# Designing a minibinder for a Bacteroides aldo/keto reductase

Target, a Bacteroides aldo/keto reductase: MADTTNLTMPMLKLNNGIEMPQFGIGTFTLPDNETTVKLLVQALKRGYRHIDTAHAYRNEESVGKAIRESGVPREEIWLTSKLWPNEYGEGKTAKAIDEMLQRLGVDYIDLLYLHQPVGDYKGAWHDLEKAVSEGKVRSIGISNFDYNDRVFSDIVDSMKIKPAAMQIECHPYAQRILARKAKTAQHSA

Starting binder: MPDVELPDDVRRANRALAAALGVDLRPTVMLVFPPDAEPRRDLDLSRFPVFVVFEVTPRDPDR

The two are predicted to dock like this:
């Protein structure tokens, strides 16, 4: 079958040496249904290679189905998900990761975040490090850990594997950055 | 704060996807911790590469 996409995805190198597609599709508002599956299949067919979900979004089964139905090889797709604090704890997080892989229907996740900086996030991180060594997760990261110095330092300064990425959950902040860039381009032209 | 410029082909792909599916794509910006810099808590986005996740939302039919 002829290649029907011209989208070339810029890649960023993470601190673990792995390359990640710089631009992805987020699924926060998408329900777990066939409409979501069809939407994500269309995004993948158009050349998107990075899909972002979370356990808390309750749509991981649809995300996994879209990956399987897309016709794009799994190894070309960057899959991100996130653990919720009720899943944190040594042993507990390891079980939650296995359940997440089952919901997604995949053998590994490319990037797995701790979604919030509460609960036993240190125990969760130890299980994330184990999941990396077991090949279940390629990269691990933190979300909202810019909250204060303590939660950030507990991971960055004390753990064996440093986070590869940090999510800042600020949609208006991202829009403001992009709007400023558009105005700068107009003045420069 | 880092400026994030969308490549032209990404911008076109976003437009095509949004039109085909009747959705909006809204950017969310995240930080990458690259090999040559220590992770830091301060939000000096000019120091770190960023990546963008476009959150898909249905369009308001009144717009």
């Amino acid at each position: 079958m002829a290649d029907t996409t011209n989208l070339t995805m810029p890649m960023l190198k993470l601190n673990n040496g792995i390359e990640m597609p710089q631009f992805g599709i987020g699924t926060f508002t998408l329900p777990d249904n066939e409409t979501t599956v069809k939407l994500l299949v269309q995004a993948l067919k158009r050349g998107y290679r990075h899909i972002d979900t979370a356990h808390a979004y309750r749509n991981e089964e649809s995300v996994g189905k879209a990956i399987r139905e897309s016709g794009v090889p799994r190894e070309e797709i960057w899959l991100t998900s996130k653990l919720w604090p009720n899943e944190y704890g040594e042993g507990k997080t390891a079980k939650a990761i296995d359940e997440m892989l089952q919901r997604l229907g995949v053998d590994y996740i490319d990037l797995l975040y701790l979604h919030q900086p509460v609960g036993d996030y240190k125990g969760a991180w130890h299980d994330l490090e184990k999941a990396v060594s077991e090949g279940k997760v390629r990269s691990i990261g933190i979300s909202n850990f810019d909250y204060n110095d303590r939660v950030f330092s507990d991971i960055v300064d004390s753990m064996k594997i440093k986070p590869a990425a940090m999510q800042i959950e600020c949609h208006p902040y991202a829009q403001r950055i992009l709007a400023r860039k558009a105005k700068t381009a107009q003045h420069s032209a | 704060m880092p400026d994030v410029e969308l490549p032209d082909d990404v911008r076109r792909a976003n437009r095509a996807l949004a039109a085909a599916l009747g959705v909006d794509l809204r950017p969310t910006v995240m930080l990458v911790f690259p090999p040559d810099a220590e992770p830091r808590r301060d939000l000096d986005l000019s120091r770190f590469p960023v990546f963008v996740v476009f959150e898909v939302t249905p369009r308001d039919p009144d717009r």

All structures and binding effects described here are computed, and none has been measured.

## 1. F33D and E55K

Binder loop residue F33 packs against target residues P163 to M166. Strand residue E55 hydrogen-bonds to the backbone of target T27 and F28, near the like-charged D52. How do F33D and E55K compare with the starting binder, the first baseline?

Prediction: The pair is predicted to weaken binding. The binder shifts, D33 keeps only a backbone bond to target A164, and K55 rests on target T29. Lost packing and hydrogen bonds probably outweigh any relief of charge repulsion.

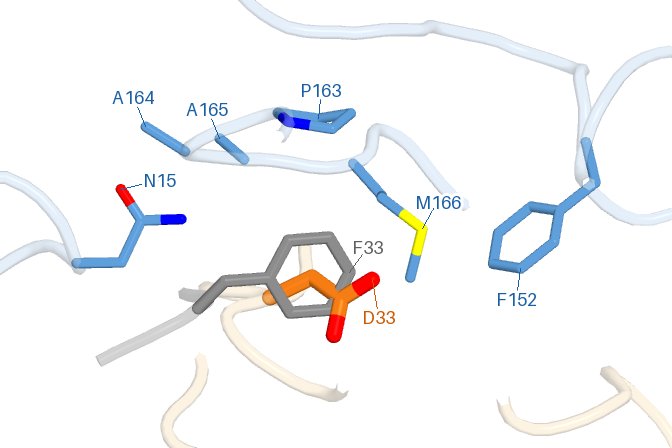
F33D beside target N15 and P163 to M166, with the old side chain gray, the new one orange and target residues blue. These views use one predicted model apiece and draw its polar contacts as dashes; the discussion ignores those that don't recur across predictions.

## 2. P27L and L31M

In the binder's first strand, P27 has no steady contact, while L31 pairs with the backbone of target M166 and packs on I168. What do P27L and L31M do?

Prediction: The predicted effect is negative. L27 only grazes the target, and M31 packs on target M166 instead of I168. Binder L17 also loses target Y48, but the responsible replacement is unclear.

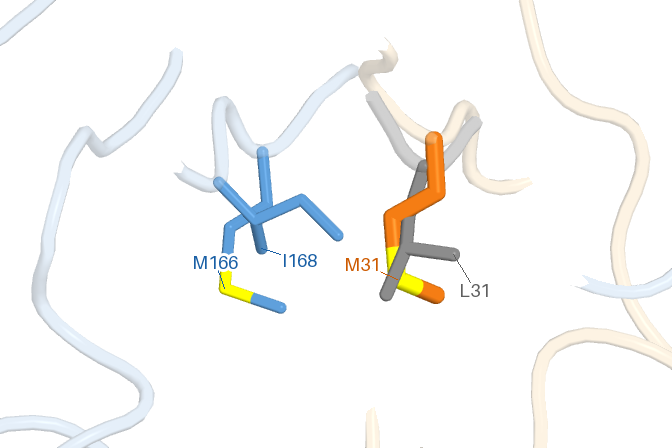
L31M with target M166 and I168.

## 3. V10W and M30Q

Binder helix residue V10 touches target L7 and F23, and strand residue M30 touches target Q167. Do V10W and M30Q change binding?

Prediction: The computed effect is about neutral. W10 spreads onto target T8, M9, G47 and Y48, and Q30 hydrogen-bonds to target Y113. Binder A13 and N14 lose contacts with Y48, which may cancel the gains.

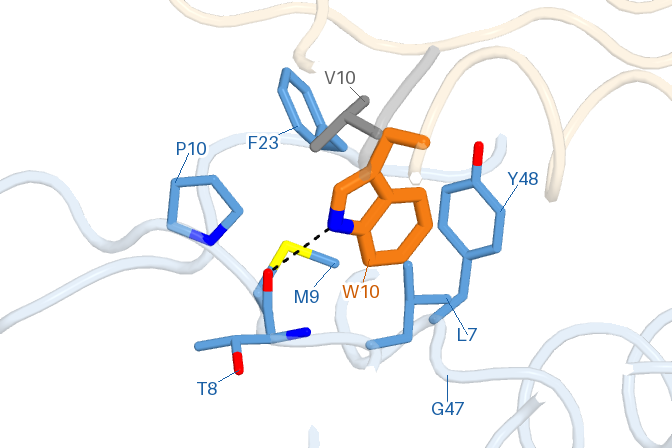
V10W among target L7, T8, M9, F23 and Y48.

## 4. E5D and T57M

Binder E5 lies in a loop without a steady partner, and T57, in the second strand, rests on target T29. What follows from E5D and T57M?

Prediction: Predicted binding barely changes. D5 reaches target K181 and M57 stays on T29, suggesting that these contacts are peripheral.

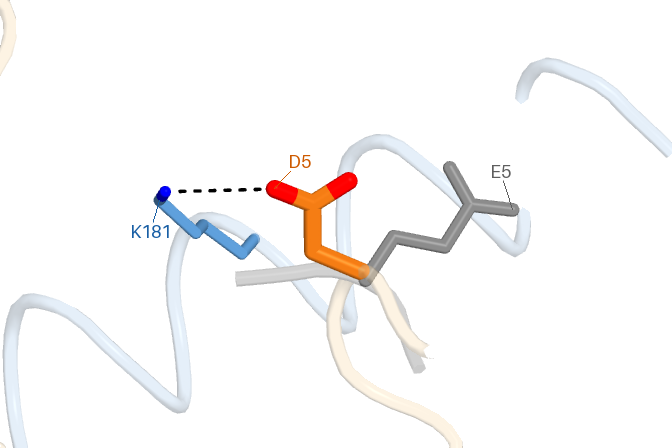
E5D next to target K181.

## 5. R40D and F51Q

Binder loop residue R40 brushes target F152 and M166. Strand residue F51 packs on target M20, Q22, H50 and A165. How does a candidate with R40D and F51Q fare?

Prediction: It is computed to bind about as well as the baseline. D40 remains marginal, while Q51 loses A165 but hydrogen-bonds to the Q22 backbone. An aromatic ring seems optional here.

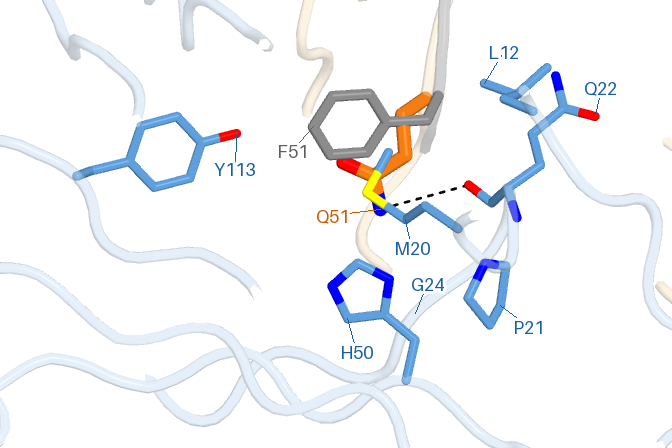
F51Q near target M20, Q22 and H50.

## 6. F33Y and F54K

Binder F33 covers target P163 to M166. Strand residue F54 packs on target F23 and pairs with the backbone of G24 and G26. What is the effect of F33Y with F54K?

Prediction: The pair is predicted to impair binding severely. No reliable bound arrangement emerges, so new contacts cannot be read. Putting a charge against the nonpolar F23 is a plausible cause, though this candidate does not isolate it.

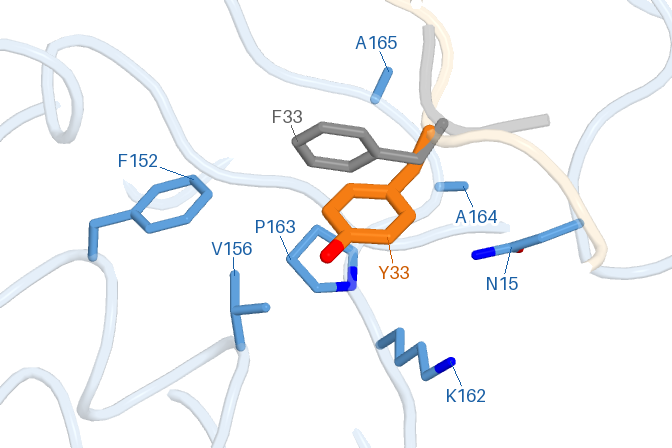
F33Y with target N15, F152, V156 and K162 to A165.

## 7. D3S and T28R

Binder loop residue D3 grazes target K181, and strand residue T28 grazes target H171. Where do D3S and T28R lead?

Prediction: Together they are predicted to strengthen binding, and both enter the baseline. S3 has no steady contact. R28 forms a salt bridge with target D52 and a hydrogen bond to Q167, despite the nearby positive K82. Arginine's reach into this polar patch is the likelier explanation, although the replacements are not tested separately.

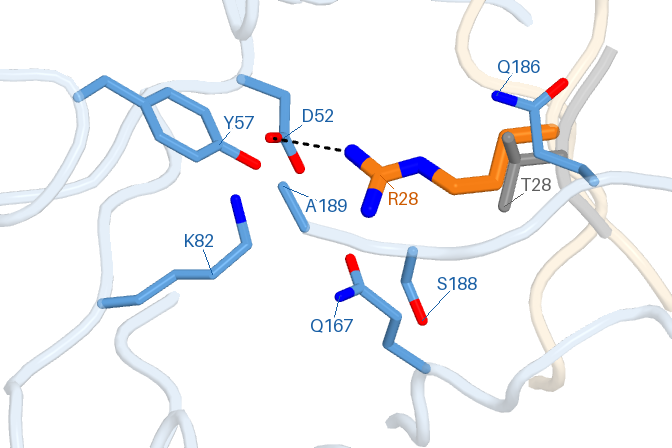
T28R among target D52, K82 and Q167.

## 8. R41P and F54N

In the new baseline, binder loop residue R41 lightly touches target F152 and D157, and F54 lies on target F23. What happens with R41P and F54N?

Prediction: The combination is computed to be unfavorable. N54 keeps the backbone pairing and hydrogen-bonds to target Y48, but gives up F23. The polar bond may be a poor substitute for aromatic packing. P41 hardly reaches target D149 and could also strain the loop.

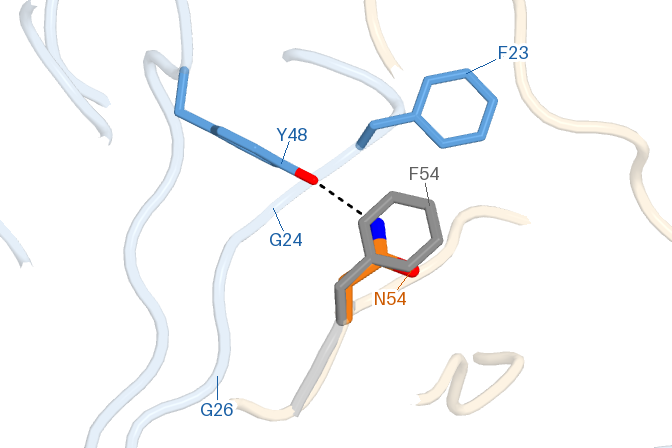
F54N with target F23, G24, G26 and Y48.

## 9. F33L and E55P

Binder F33 now touches target F152 and V156 as well as P163 to M166. E55 still bonds to the backbone of target T27 and F28. How do F33L and E55P affect the complex?

Prediction: The predicted effect is strongly negative. The binder shifts, L33 covers less of its patch, and P55 loses the hydrogen bonds. Proline lacks a backbone NH and often distorts strands, so it may disturb the pairing on either side.

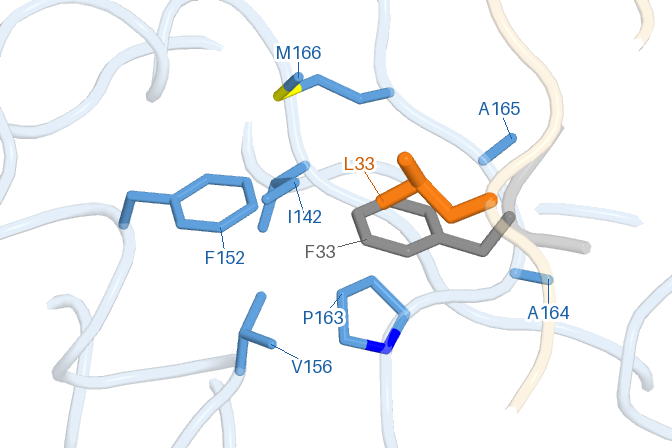
F33L beside target F152, V156 and P163 to M166.

## 10. F33Y and R41K

Binder F33 occupies that same nonpolar patch, while R41 only skims target F152 and D157. What about F33Y with R41K?

Prediction: No clear change in binding is predicted. Y33 keeps target V156 and the A164 backbone bond, and K41 has no steady partner. Tyrosine appears tolerable, pointing to F54K as the main problem in candidate 6.

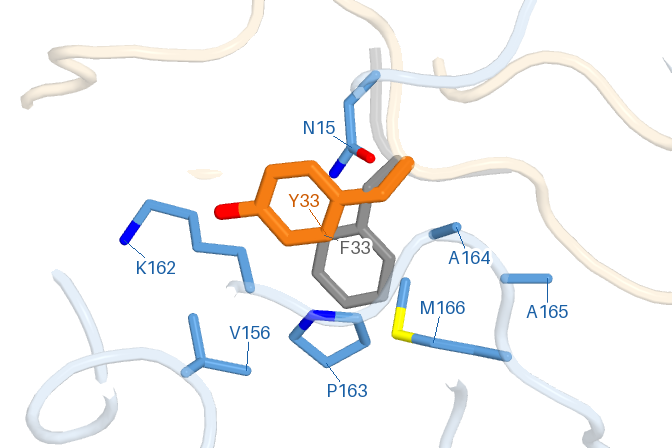
F33Y near target V156 and P163 to M166.

## 11. P2W and V4Y

Binder P2 and V4, in the N-terminal loop, have no steady target contact. What comes of the aromatic replacements P2W and V4Y?

Prediction: The predicted effect is neutral. W2 just brushes target L178 and Y4 finds no partner, so the added bulk apparently goes unused.

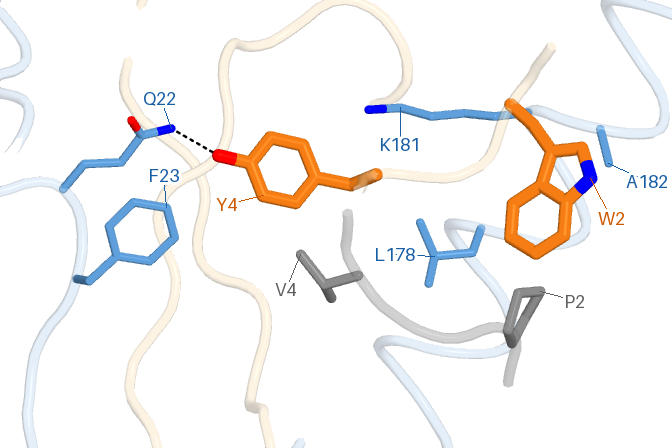
P2W and V4Y with target F23, L178 and K181, the old binder overlaid on the new one's position.

## 12. P2I and M30G

Binder P2 is still unengaged, and M30 packs on target Y113 and Q167. What results from P2I and M30G?

Prediction: This candidate is predicted to improve binding and becomes the baseline. I2 packs on target I168. G30 makes little contact, but its neighbor V29 gains backbone pairing and packing with I168. Removing the methionine side chain may let the strand settle closer, though either replacement could drive the gain.

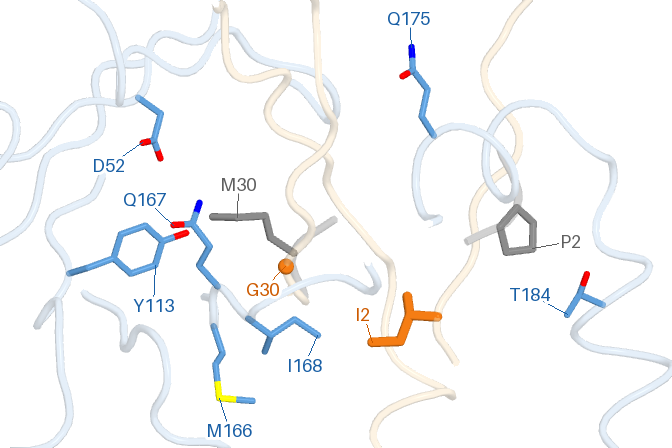
M30G and P2I with target Y113, M166, Q167 and I168.

## 13. A13V and F51V

Binder helix residue A13 touches target L7 and Y48, and F51 now touches target M20, Q22 and Q167. How does the baseline respond to A13V and F51V?

Prediction: Computed binding stays about level. V13 keeps the packing, though the helix loses backbone bonds to Y48. V51 retains M20 and Q22, again suggesting that this position needs no ring.

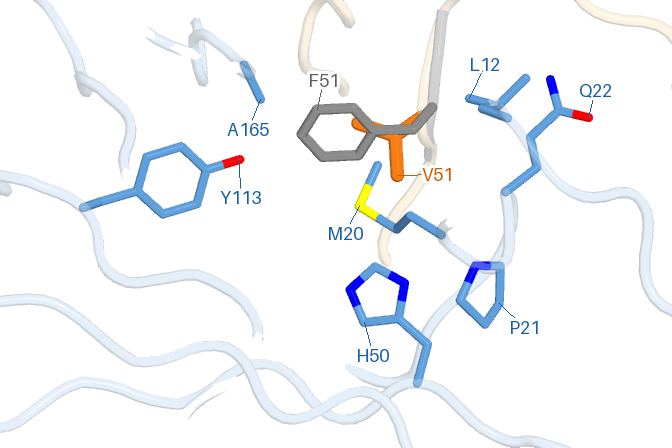
F51V near target M20, Q22 and H50.

## 14. F33L and P35Q

In the binder's loop, F33 packs on target P163 to M166, and P35 on target K13, L14 and N15. What do F33L and P35Q bring?

Prediction: The pair is predicted to leave binding largely unchanged. L33 preserves the packing and the A164 backbone bond, while Q35 touches only N15. Leucine's fit makes E55P the stronger suspect in candidate 9, although the baselines differ.

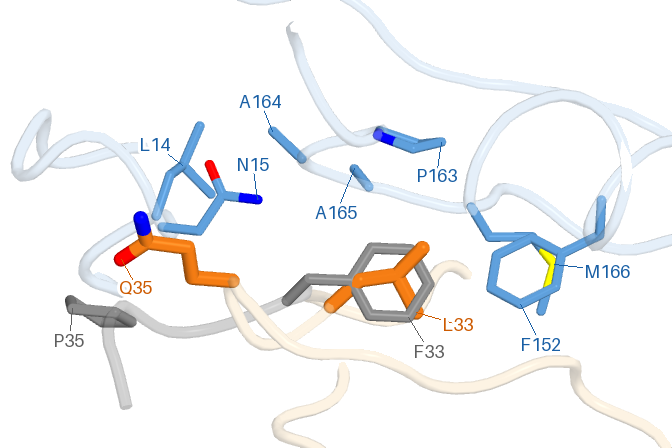
F33L and P35Q beside target L14, N15 and P163 to M166.

## 15. F51V and F54N

Binder F51 touches target M20, Q22 and Q167, while F54, further along the strand, packs on target F23. What is the outcome of combining F51V and F54N?

Prediction: Binding is predicted to weaken sharply. N54 again trades F23 for a bond to target Y48, and the binder's helix loses contacts with Y48 and R46. Since F51V is tolerated in candidate 13, F54N is the likely cause, perhaps compounded by losing both rings.

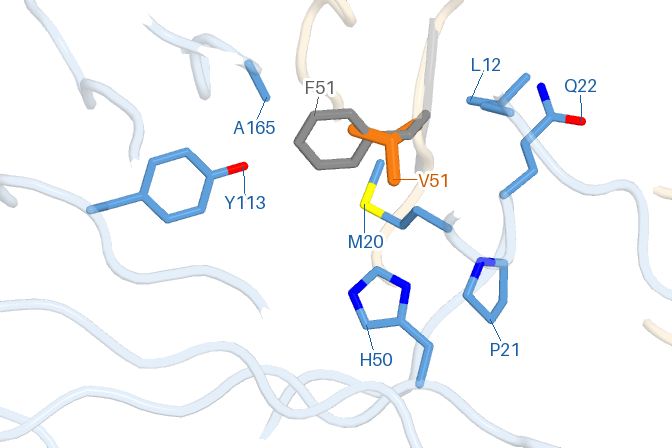
F51V with target M20, Q22, H50 and A165.

## 16. R41P and V56A

Binder R41 skims target F152, S153 and V156. Strand residue V56 packs on target I25, L30 and L39. How do R41P and V56A compare with the baseline?

Prediction: They are computed to be unfavorable. P41 packs on S153, and A56 keeps its backbone bonds but loses I25 and L39. Alanine probably underfills this hydrophobic site, though R41P, shared with candidate 8, may contribute.

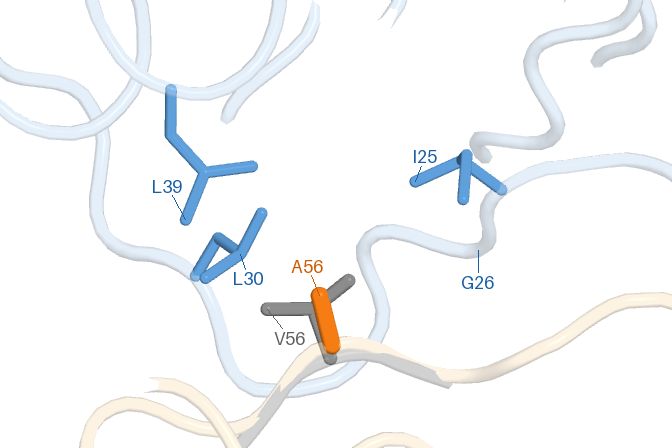
V56A among target I25, G26, L30 and L39.

## What this target wants from a binder

Candidate 12 is the best design overall. It carries P2I, D3S, T28R and M30G, and is predicted to bind better than the start, with a confidently modelled interface.

Final binder: MISVELPDDVRRANRALAAALGVDLRPRVGLVFPPDAEPRRDLDLSRFPVFVVFEVTPRDPDR

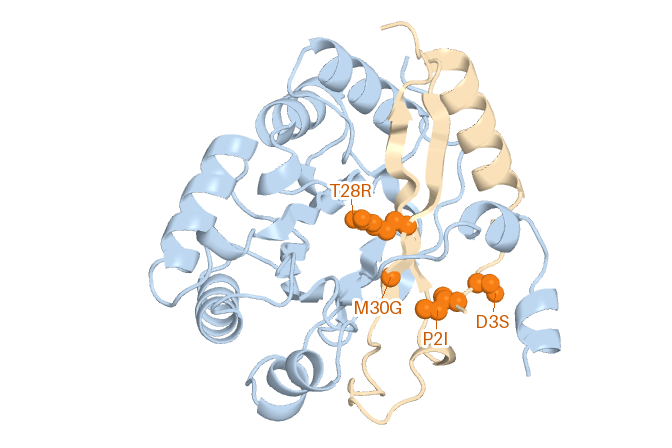
The final complex, with the target pale blue, the binder pale orange and the side chains that differ from the start as orange spheres.

The predictions favor backbone pairing along two stretches of the target. Binder V52, F54 and V56 follow target Q22 to G26, while binder V29, L31 and F33 follow target A164 to I168. The binder's helix adds contacts with target Y48 through A13, N14 and L17.

For side chains, they favor phenylalanine at binder position 54 against target F23, valine at 56 against target I25, L30 and L39, and glutamate at 55 bonding to the target backbone. Position 33 suits a sizeable, mostly nonpolar residue, while 51 accepts glutamine or valine. The predicted gains come in pairs: R28, reaching target Q167, arrives with S3, and I2, packing on target I168, arrives with G30.

The predictions argue against lysine or asparagine at binder position 54 and proline at 55. With less certainty, they disfavor proline at 41, alanine at 56, and the pairs F33D with E55K and P27L with L31M. Extra bulk or extra contacts alone bring no dependable predicted gain.